User: A glutamate sits amid the strands at this site on a thioesterase domain-containing protein. How does my nanobody meet it?

Target: MIHTVHTVRVRYGETDPMKYVYYGNYAEYFEVARVELFRSIGIAYDEIENRGIWLLVSEYHTKYLKPARYDEVLEIHTFIKKLPDGVRIIFDYEIYNPKGEKITEASTTLFFLNAKTGRIMPCSDFLLDLMKPYF

Starting nanobody: QVQLVESGGGLVQPGGSLRLSCVASGFTLSTYGANWFRQAPGKEREFVAGVYAVGGITYYADSVKGRFTVSRDDAKNTVYLQMNSLKPEDTGVYYCKRRSRGIDGELWGQGTQVTVSS

Modelled complex:
């Protein structure tokens, strides 16, 4: 499987009046996580798009276990557990706080879109070749 | 076998220093990172300091900031806790814990005793 880890420091503007990270900002953390995962296997996200491949989120599930606060450094684990075998790719996420407690579990399901035609397509051989060494 | 072994504890006078070591076996510690916890008699185990897997980022409990430094030596598969300006309230058993990567179970060391008294 593909497994990457990156960190984010919670910024003041990401928190709500209770001083917790607003639940909507987790989606942005996971967007960065997907970008970092692709970079770790050798491709910048804009290069995927330059090749005419768009990735669109179709499902987003998040379970919030504990809050996060301003200036905490969060450790974000991102997984692709299964090589794409169709039109979809699934990312799984786990977030850990400084104490090592799991605070968030999440998943996103994305589908591949041909940017030129606007049609759903299977995962390209180019992307499969980048991912295959991890499986 | 997968394990963590702490060492370096002992008896020290207030204001003194100690350096704890946590040696990992059976896995690569730098891919996980590690945390230090401590437990005083009759109290719950509390977070002290840690180092993350990525970037060597460190984090400290407020009670030890400026006095304790966590570091790691990846070549020795070891995490250290340098404790300076020790106080009686720092007394306890110090544990090393591997940070989780989701599917792994918890991994704790056996602990090392630190006693700060005159």
């Amino acid at each position: 499987m593909i497994h990457t880890v990156h960190t984010v420091r919670v910024r003041y503007g990401e928190t709500d009046p209770m001083k917790y990270v607003y639940y909507g900002n987790y989606a942005e953390y996971f967007e960065v996580a997907r970008v970092e995962l692709f970079r770790s296997i050798g491709i910048a996200y804009d290069e995927i798009e330059n090749r005419g491949i768009w990735l669109l989120v179709s499902e987003y599930h998040t379970k919030y276990l504990k809050p996060a606060r301003y200036d905490e450094v969060l450790e974000i684990h991102t997984f692709i557990k299964k090589l794409p075998d169709g039109v979809r790719i699934i990312f799984d996420y786990e977030i850990y706080n400084p104490k090592g407690e799991k605070i968030t579990e999440a998943s996103t399901t994305l589908f591949f879109l041909n940017a030129k035609t606007g049609r759903i397509m299977p995962c390209s051989d180019f992307l499969l070749d980048l991912m295959k060494p991890y499986f | 076998q997968v394990q963590l072994v702490e060492s370096g504890g002992g008896l020290v006078q207030p204001g003194g220093s100690l350096r704890l070591s946590c040696v990992a076996s059976g896995f690569t510690l730098s891919t996980y990172g590690a945390n230090w916890f401590r437990q005083a008699p009759g109290k719950e185990r509390e977070f002290v300091a840690g180092v993350y897997a990525v970037g060597g980022i460190t984090y400290y409990a407020d009670s030890v900031k400026g006095r304790f430094t966590v570091s790691r030596d990846d070549a020795k598969n070891t995490v250290y806790l340098q404790m300076n300006s020790l106080k009686p309230e720092d007394t306890g058993v110090y544990y090393c814990k591997r940070r989780s990567r989701g599917i792994d179970g918890e991994l704790w060391g056996q602990g090392t005793q630190v006693t700060v008294s005159s």

Reply: With each chain numbered sequentially, that is target Glu75, which forms a salt bridge with binder Arg99 and a hydrogen bond with the backbone of binder Ala53. Nearby, the binder's CDR2 loop covers target Val5, Thr7 and Val73, while CDR3 reaches target His3, His77 and Tyr96. Every structure and binding effect here is computed, not measured.

User: Each step changes the best binder so far, the incumbent. What does Ser100Gly do?

Reply: It is predicted to bind more tightly and becomes the incumbent. This CDR3 serine lies against target Tyr96 and hydrogen-bonds to it, whereas glycine only grazes that ring and target His77. Binder Arg101 gains contact with target Phe79, so a more flexible backbone may help the loop settle.

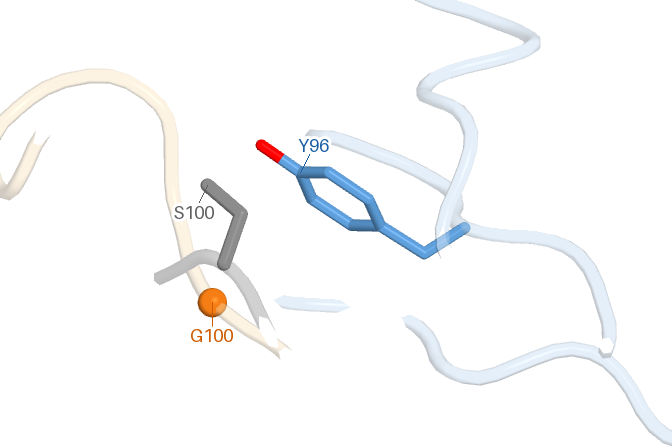
Ser100Gly beside target Tyr96, with the old side chain gray, the new residue orange and the target blue. Only one of the repeated predictions is pictured each time, with dashes for its possible hydrogen bonds; the description keeps to bonds found in a majority of the models.

User: What about Gly55Asp in CDR2?

Reply: Binding is much less likely, by the model. Neither residue has lasting target contact. Binder Tyr32 gains target His3, but binder Arg101 loses it, and binder Asn35 loses its hydrogen bond to target Pro98. The effect appears indirect.

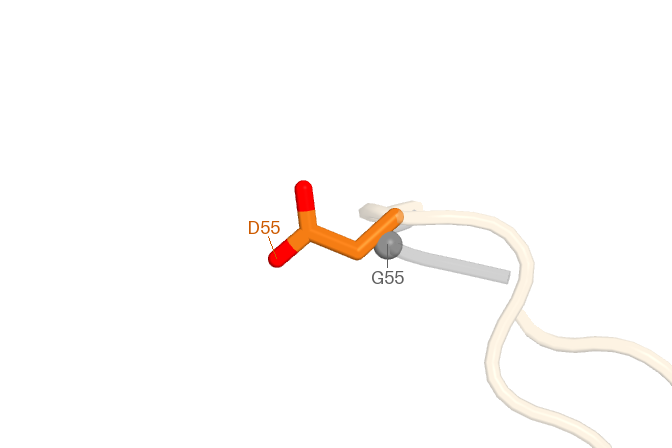
Gly55Asp, with no target residue near enough to draw.

User: And Tyr32Met in CDR1?

Reply: That variant is predicted to bind far more weakly. Tyrosine only brushes target Glu75, and methionine finds no stable partner. Binder Arg101 leaves target His3 and His77 and approaches the similarly charged target Lys102, suggesting that the tyrosine helps position CDR3.

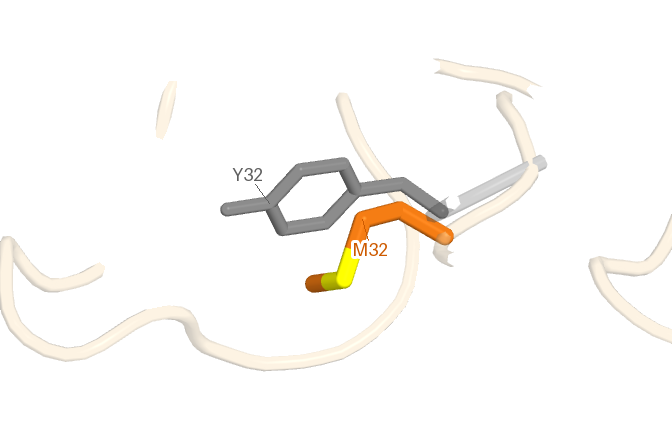
Tyr32Met, with no target residue within drawing range.

User: How does Tyr52Trp fare?

Reply: It is far less likely to bind, by the model. This CDR2 tyrosine rests against target Thr7, Val73, Glu75 and Pro98 and hydrogen-bonds to the Val73 backbone. The variant cannot be placed reliably, perhaps because tryptophan is bulkier and lacks the hydroxyl.

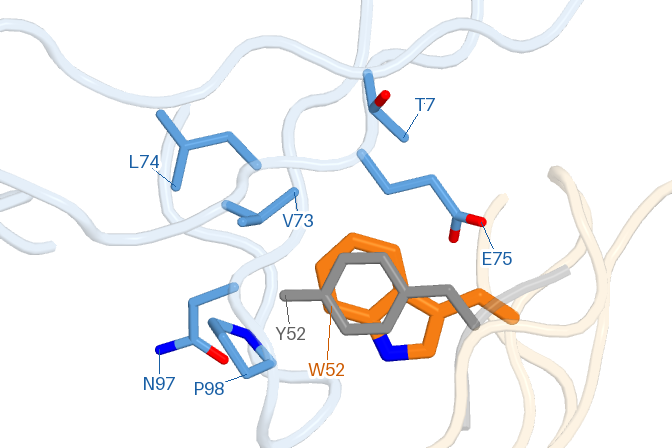
Tyr52Trp among target Thr7, Val73, Glu75 and Pro98.

User: What happens with Tyr59Phe?

Reply: Predicted binding is about the same, so the incumbent stays. Either ring at this CDR2 position leans on target Pro98, which suggests the hydroxyl contributes little.

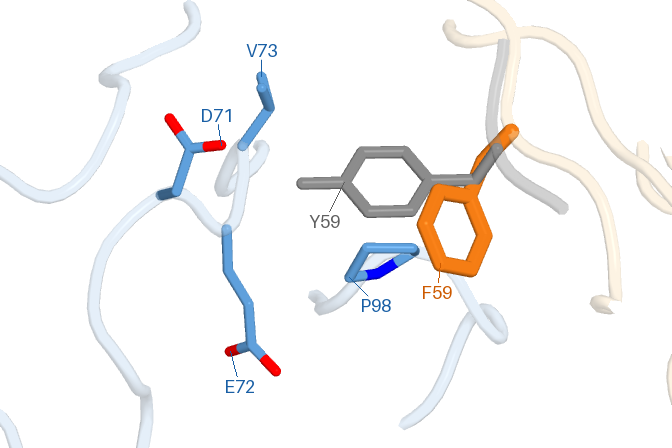
Tyr59Phe near target Glu72, Val73 and Pro98.

User: And Tyr52Arg?

Reply: Much weaker binding is predicted, with no dependable arrangement of the complex. Arginine can donate hydrogen bonds, but its flexible, charged chain probably cannot reproduce the ring's fit between target Val73 and Pro98.

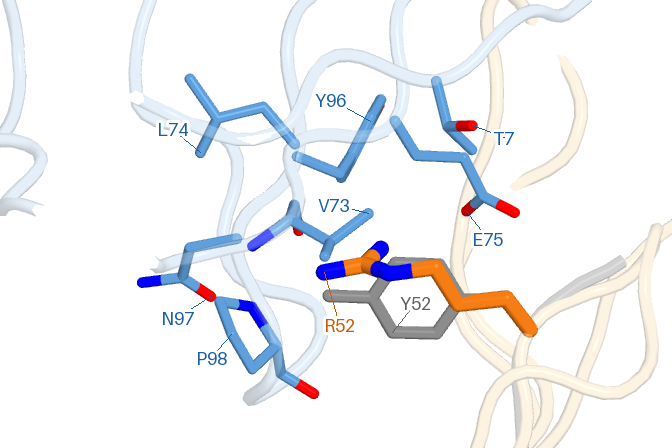
Tyr52Arg laid onto the earlier design's pose, near target Thr7, Val73, Glu75 and Pro98.

User: What does Asn35Gln do in CDR1?

Reply: The change makes binding far less likely, by the model. Asparagine hydrogen-bonds to the backbone of target Pro98 and Lys99, while the variant's placement is uncertain. Glutamine keeps the amide, but its extra carbon may carry that group past its partners.

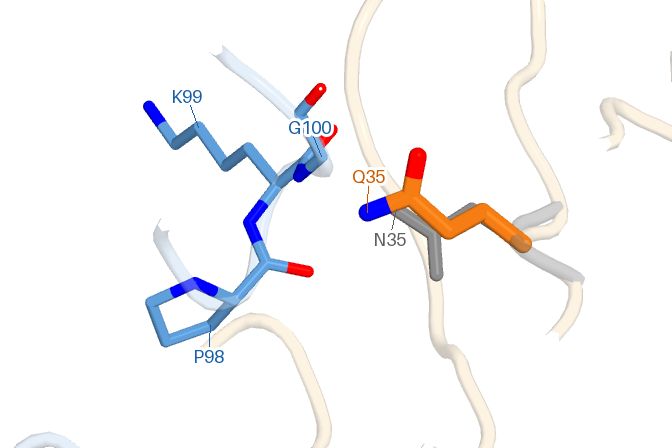
Asn35Gln overlaid on the earlier design's pose, beside target Pro98, Lys99 and Gly100.

User: How about Tyr59Glu?

Reply: This design is predicted to bind much more weakly and has no trustworthy pose. Since phenylalanine is tolerated, the likely loss is the ring against target Pro98. Target Asp71 and Glu72 may also repel the new charge.

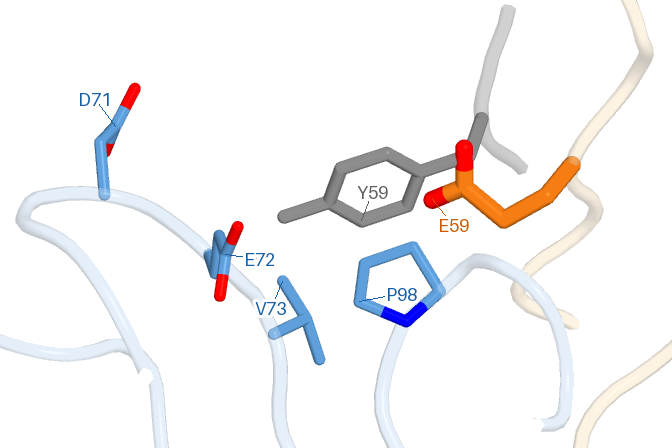
Tyr59Glu near target Asp71, Glu72 and Pro98.

User: And Tyr32Trp?

Reply: By the model, it is less likely to bind. Where tyrosine skims target Glu75, tryptophan presses against target His3 and His77, and the binder's Val54 backbone gains a bond to that glutamate. However, binder Asn35 and Arg101 lose hydrogen bonds to target Pro98 and His3 respectively, and binder Ile57 leaves target Val73. The gains apparently fail to cover the losses.

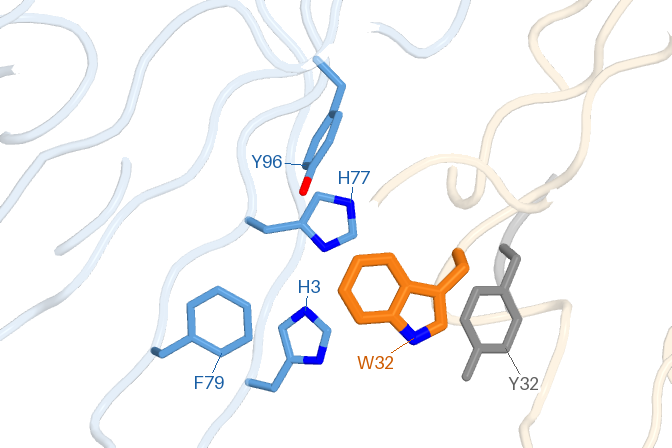
Tyr32Trp beside target His3, His77, Phe79 and Tyr96.

User: What comes of Ala53Asp in CDR2?

Reply: The prediction is much weaker binding, with no clear placement. Alanine's backbone hydrogen-bonds to target Glu75, so aspartate would plausibly crowd that spot and bring like charges together.

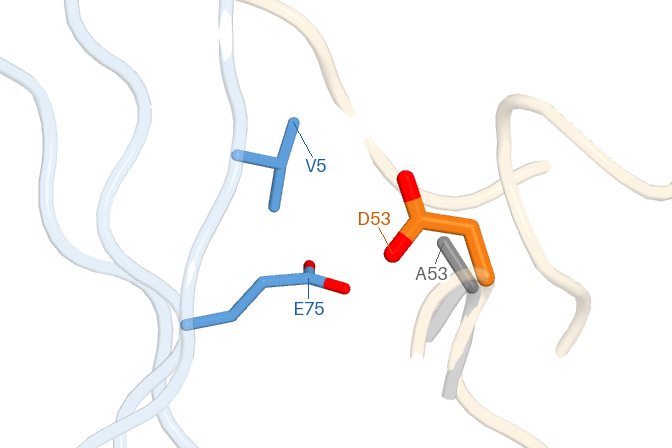
Ala53Asp beside target Val5 and Glu75.

User: What about Tyr52His?

Reply: The model finds binding far less likely and leaves the pose unresolved. Histidine is aromatic and polar, but probably too short to reach the target Val73 backbone as tyrosine does.

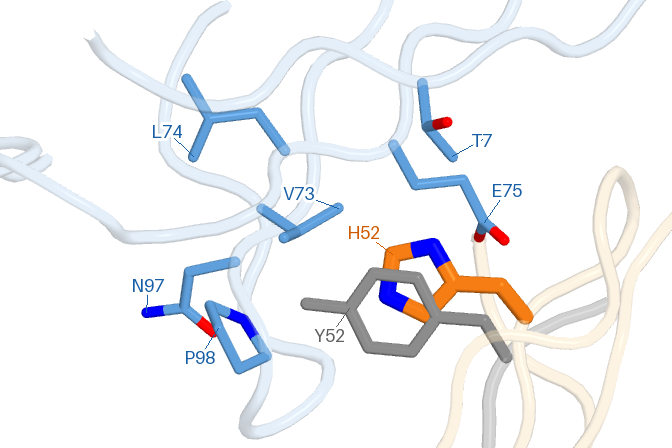
Tyr52His with target Thr7, Val73, Glu75 and Pro98.

User: And Tyr52Ile?

Reply: It too is predicted to bind far more weakly, without a reliable pose. Isoleucine offers neither a flat ring for target Pro98 nor a hydrogen bond for target Val73. Together, the replacements suggest that this position needs both tyrosine's shape and its hydroxyl.

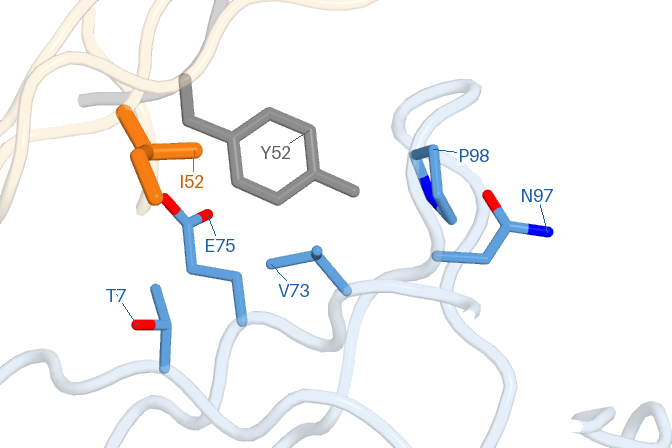
Tyr52Ile near target Thr7, Val73, Glu75 and Pro98.

User: How does Arg101Gly fare in CDR3?

Reply: Weaker binding is predicted. Arginine's contacts with target His3, His77 and Phe79 give way to a backbone hydrogen bond with target Glu94. Binder Tyr32, Ala53 and Val54 gain contacts, but binder Ile57 leaves target Thr7 and Val73, and binder Asn35 loses target Pro98. Uncovering part of the aromatic patch is a likely cost.

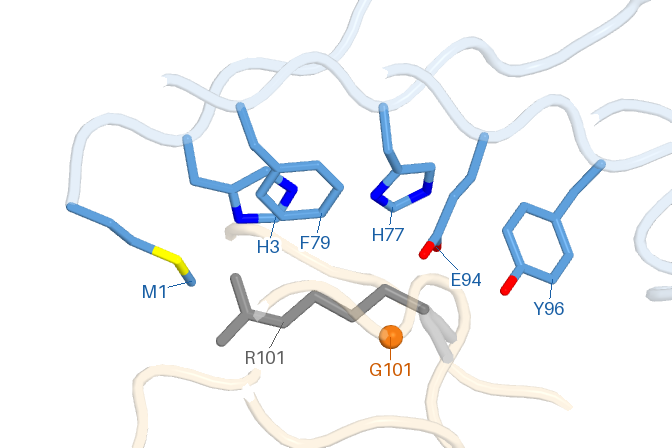
Arg101Gly near target His3, His77, Phe79 and Glu94.

User: What does Arg99Tyr do?

Reply: It leaves the design much less likely to bind, by the model, and its position in doubt. This CDR3 arginine pairs with target Glu75 and hydrogen-bonds to the backbone of target Asn97 and Pro98. Neutral tyrosine cannot form the salt bridge and probably cannot span those partners.

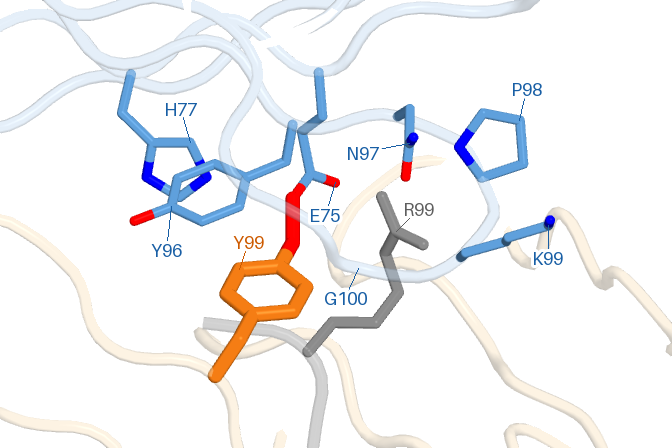
Arg99Tyr among target Glu75, Asn97 and Pro98.

User: And Ala53Asn?

Reply: This variant is predicted to bind far more weakly. Asparagine touches target Val5, but the backbone bond to target Glu75 disappears. With neutral asparagine and charged aspartate both faring badly, size looks like the shared problem.

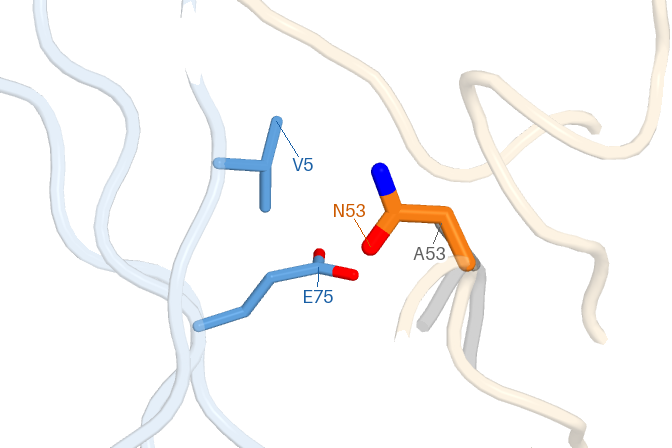
Ala53Asn beside target Val5 and Glu75.

User: What happens with Arg101Phe?

Reply: Binding becomes more likely, by the model, and this is the new incumbent. Phenylalanine gives up the hydrogen bond to target His3 but still contacts target His3, His77 and Phe79, adding Tyr96. A ring seems to suit this aromatic patch, even though binder Tyr52 loses target Pro98, and binder Ala53 and Gly102 lose backbone bonds to target Glu75 and Glu94 respectively.

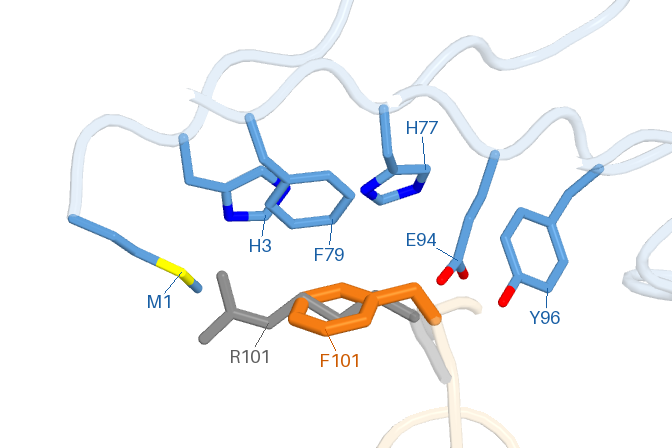
Arg101Phe among target His3, His77, Phe79 and Tyr96.

User: What does Gly55Asp do on this incumbent?

Reply: Here it is predicted to bind more tightly and is kept. Like glycine, aspartate has no lasting target contact. The backbone bonds from binder Ala53 and Gly102 return and binder Val54 gains target His6, while binder Ile57 loses target Val73 and binder Phe101 loses target Phe79. Only Arg101Phe separates this step from the earlier, unfavorable Gly55Asp, so the effect depends on that background. The contacts do not show why.

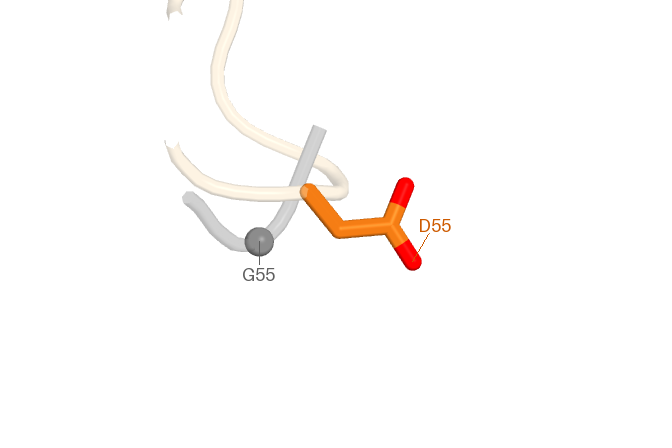
Gly55Asp, with no target residue close enough to appear.

User: Which design comes out best overall?

Reply: The one carrying Gly55Asp, Ser100Gly and Arg101Phe. It is predicted to bind far more tightly than the start, with a confidently modelled interface.

Final nanobody: QVQLVESGGGLVQPGGSLRLSCVASGFTLSTYGANWFRQAPGKEREFVAGVYAVDGITYYADSVKGRFTVSRDDAKNTVYLQMNSLKPEDTGVYYCKRRGFGIDGELWGQGTQVTVSS

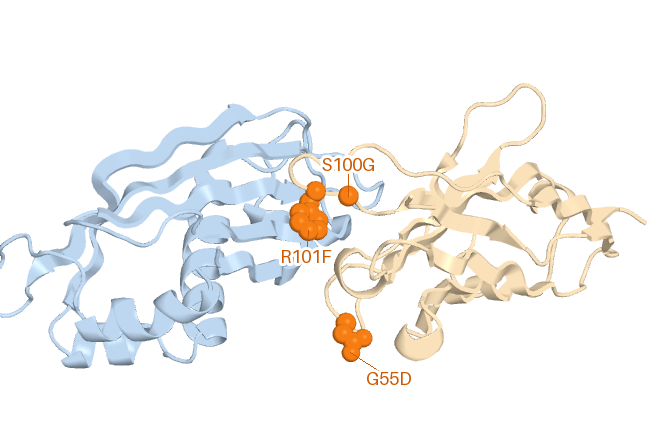
The final complex, with the target pale blue, the binder pale orange and side chains that differ from the start as orange spheres.

User: So what does this target want from a binder?

Reply: The predictions favor a closely fitted polar center: binder Arg99 pairing with target Glu75, binder Tyr52 bonding to the target Val73 backbone, and the short amide of binder Asn35 meeting the backbone of target Pro98 and Lys99. A small residue at binder position 53 appears to let the backbone reach target Glu75.

Around that center they favor rings: binder Phe101 against target His3, His77 and Tyr96, and tyrosine or phenylalanine at binder position 59 against target Pro98. The binder's framework Phe37 and Phe47 meet target Lys99, and its Val54 and Ile57 cover the strand around target Thr7, though no step tests these. Elsewhere in the binder, they favor Tyr32 and Gly100, with Asp55 helping only alongside Phe101.

They argue against replacing binder Tyr52 or Arg99, lengthening Asn35, enlarging Ala53, putting glutamate at position 59 or removing the side chain at position 101.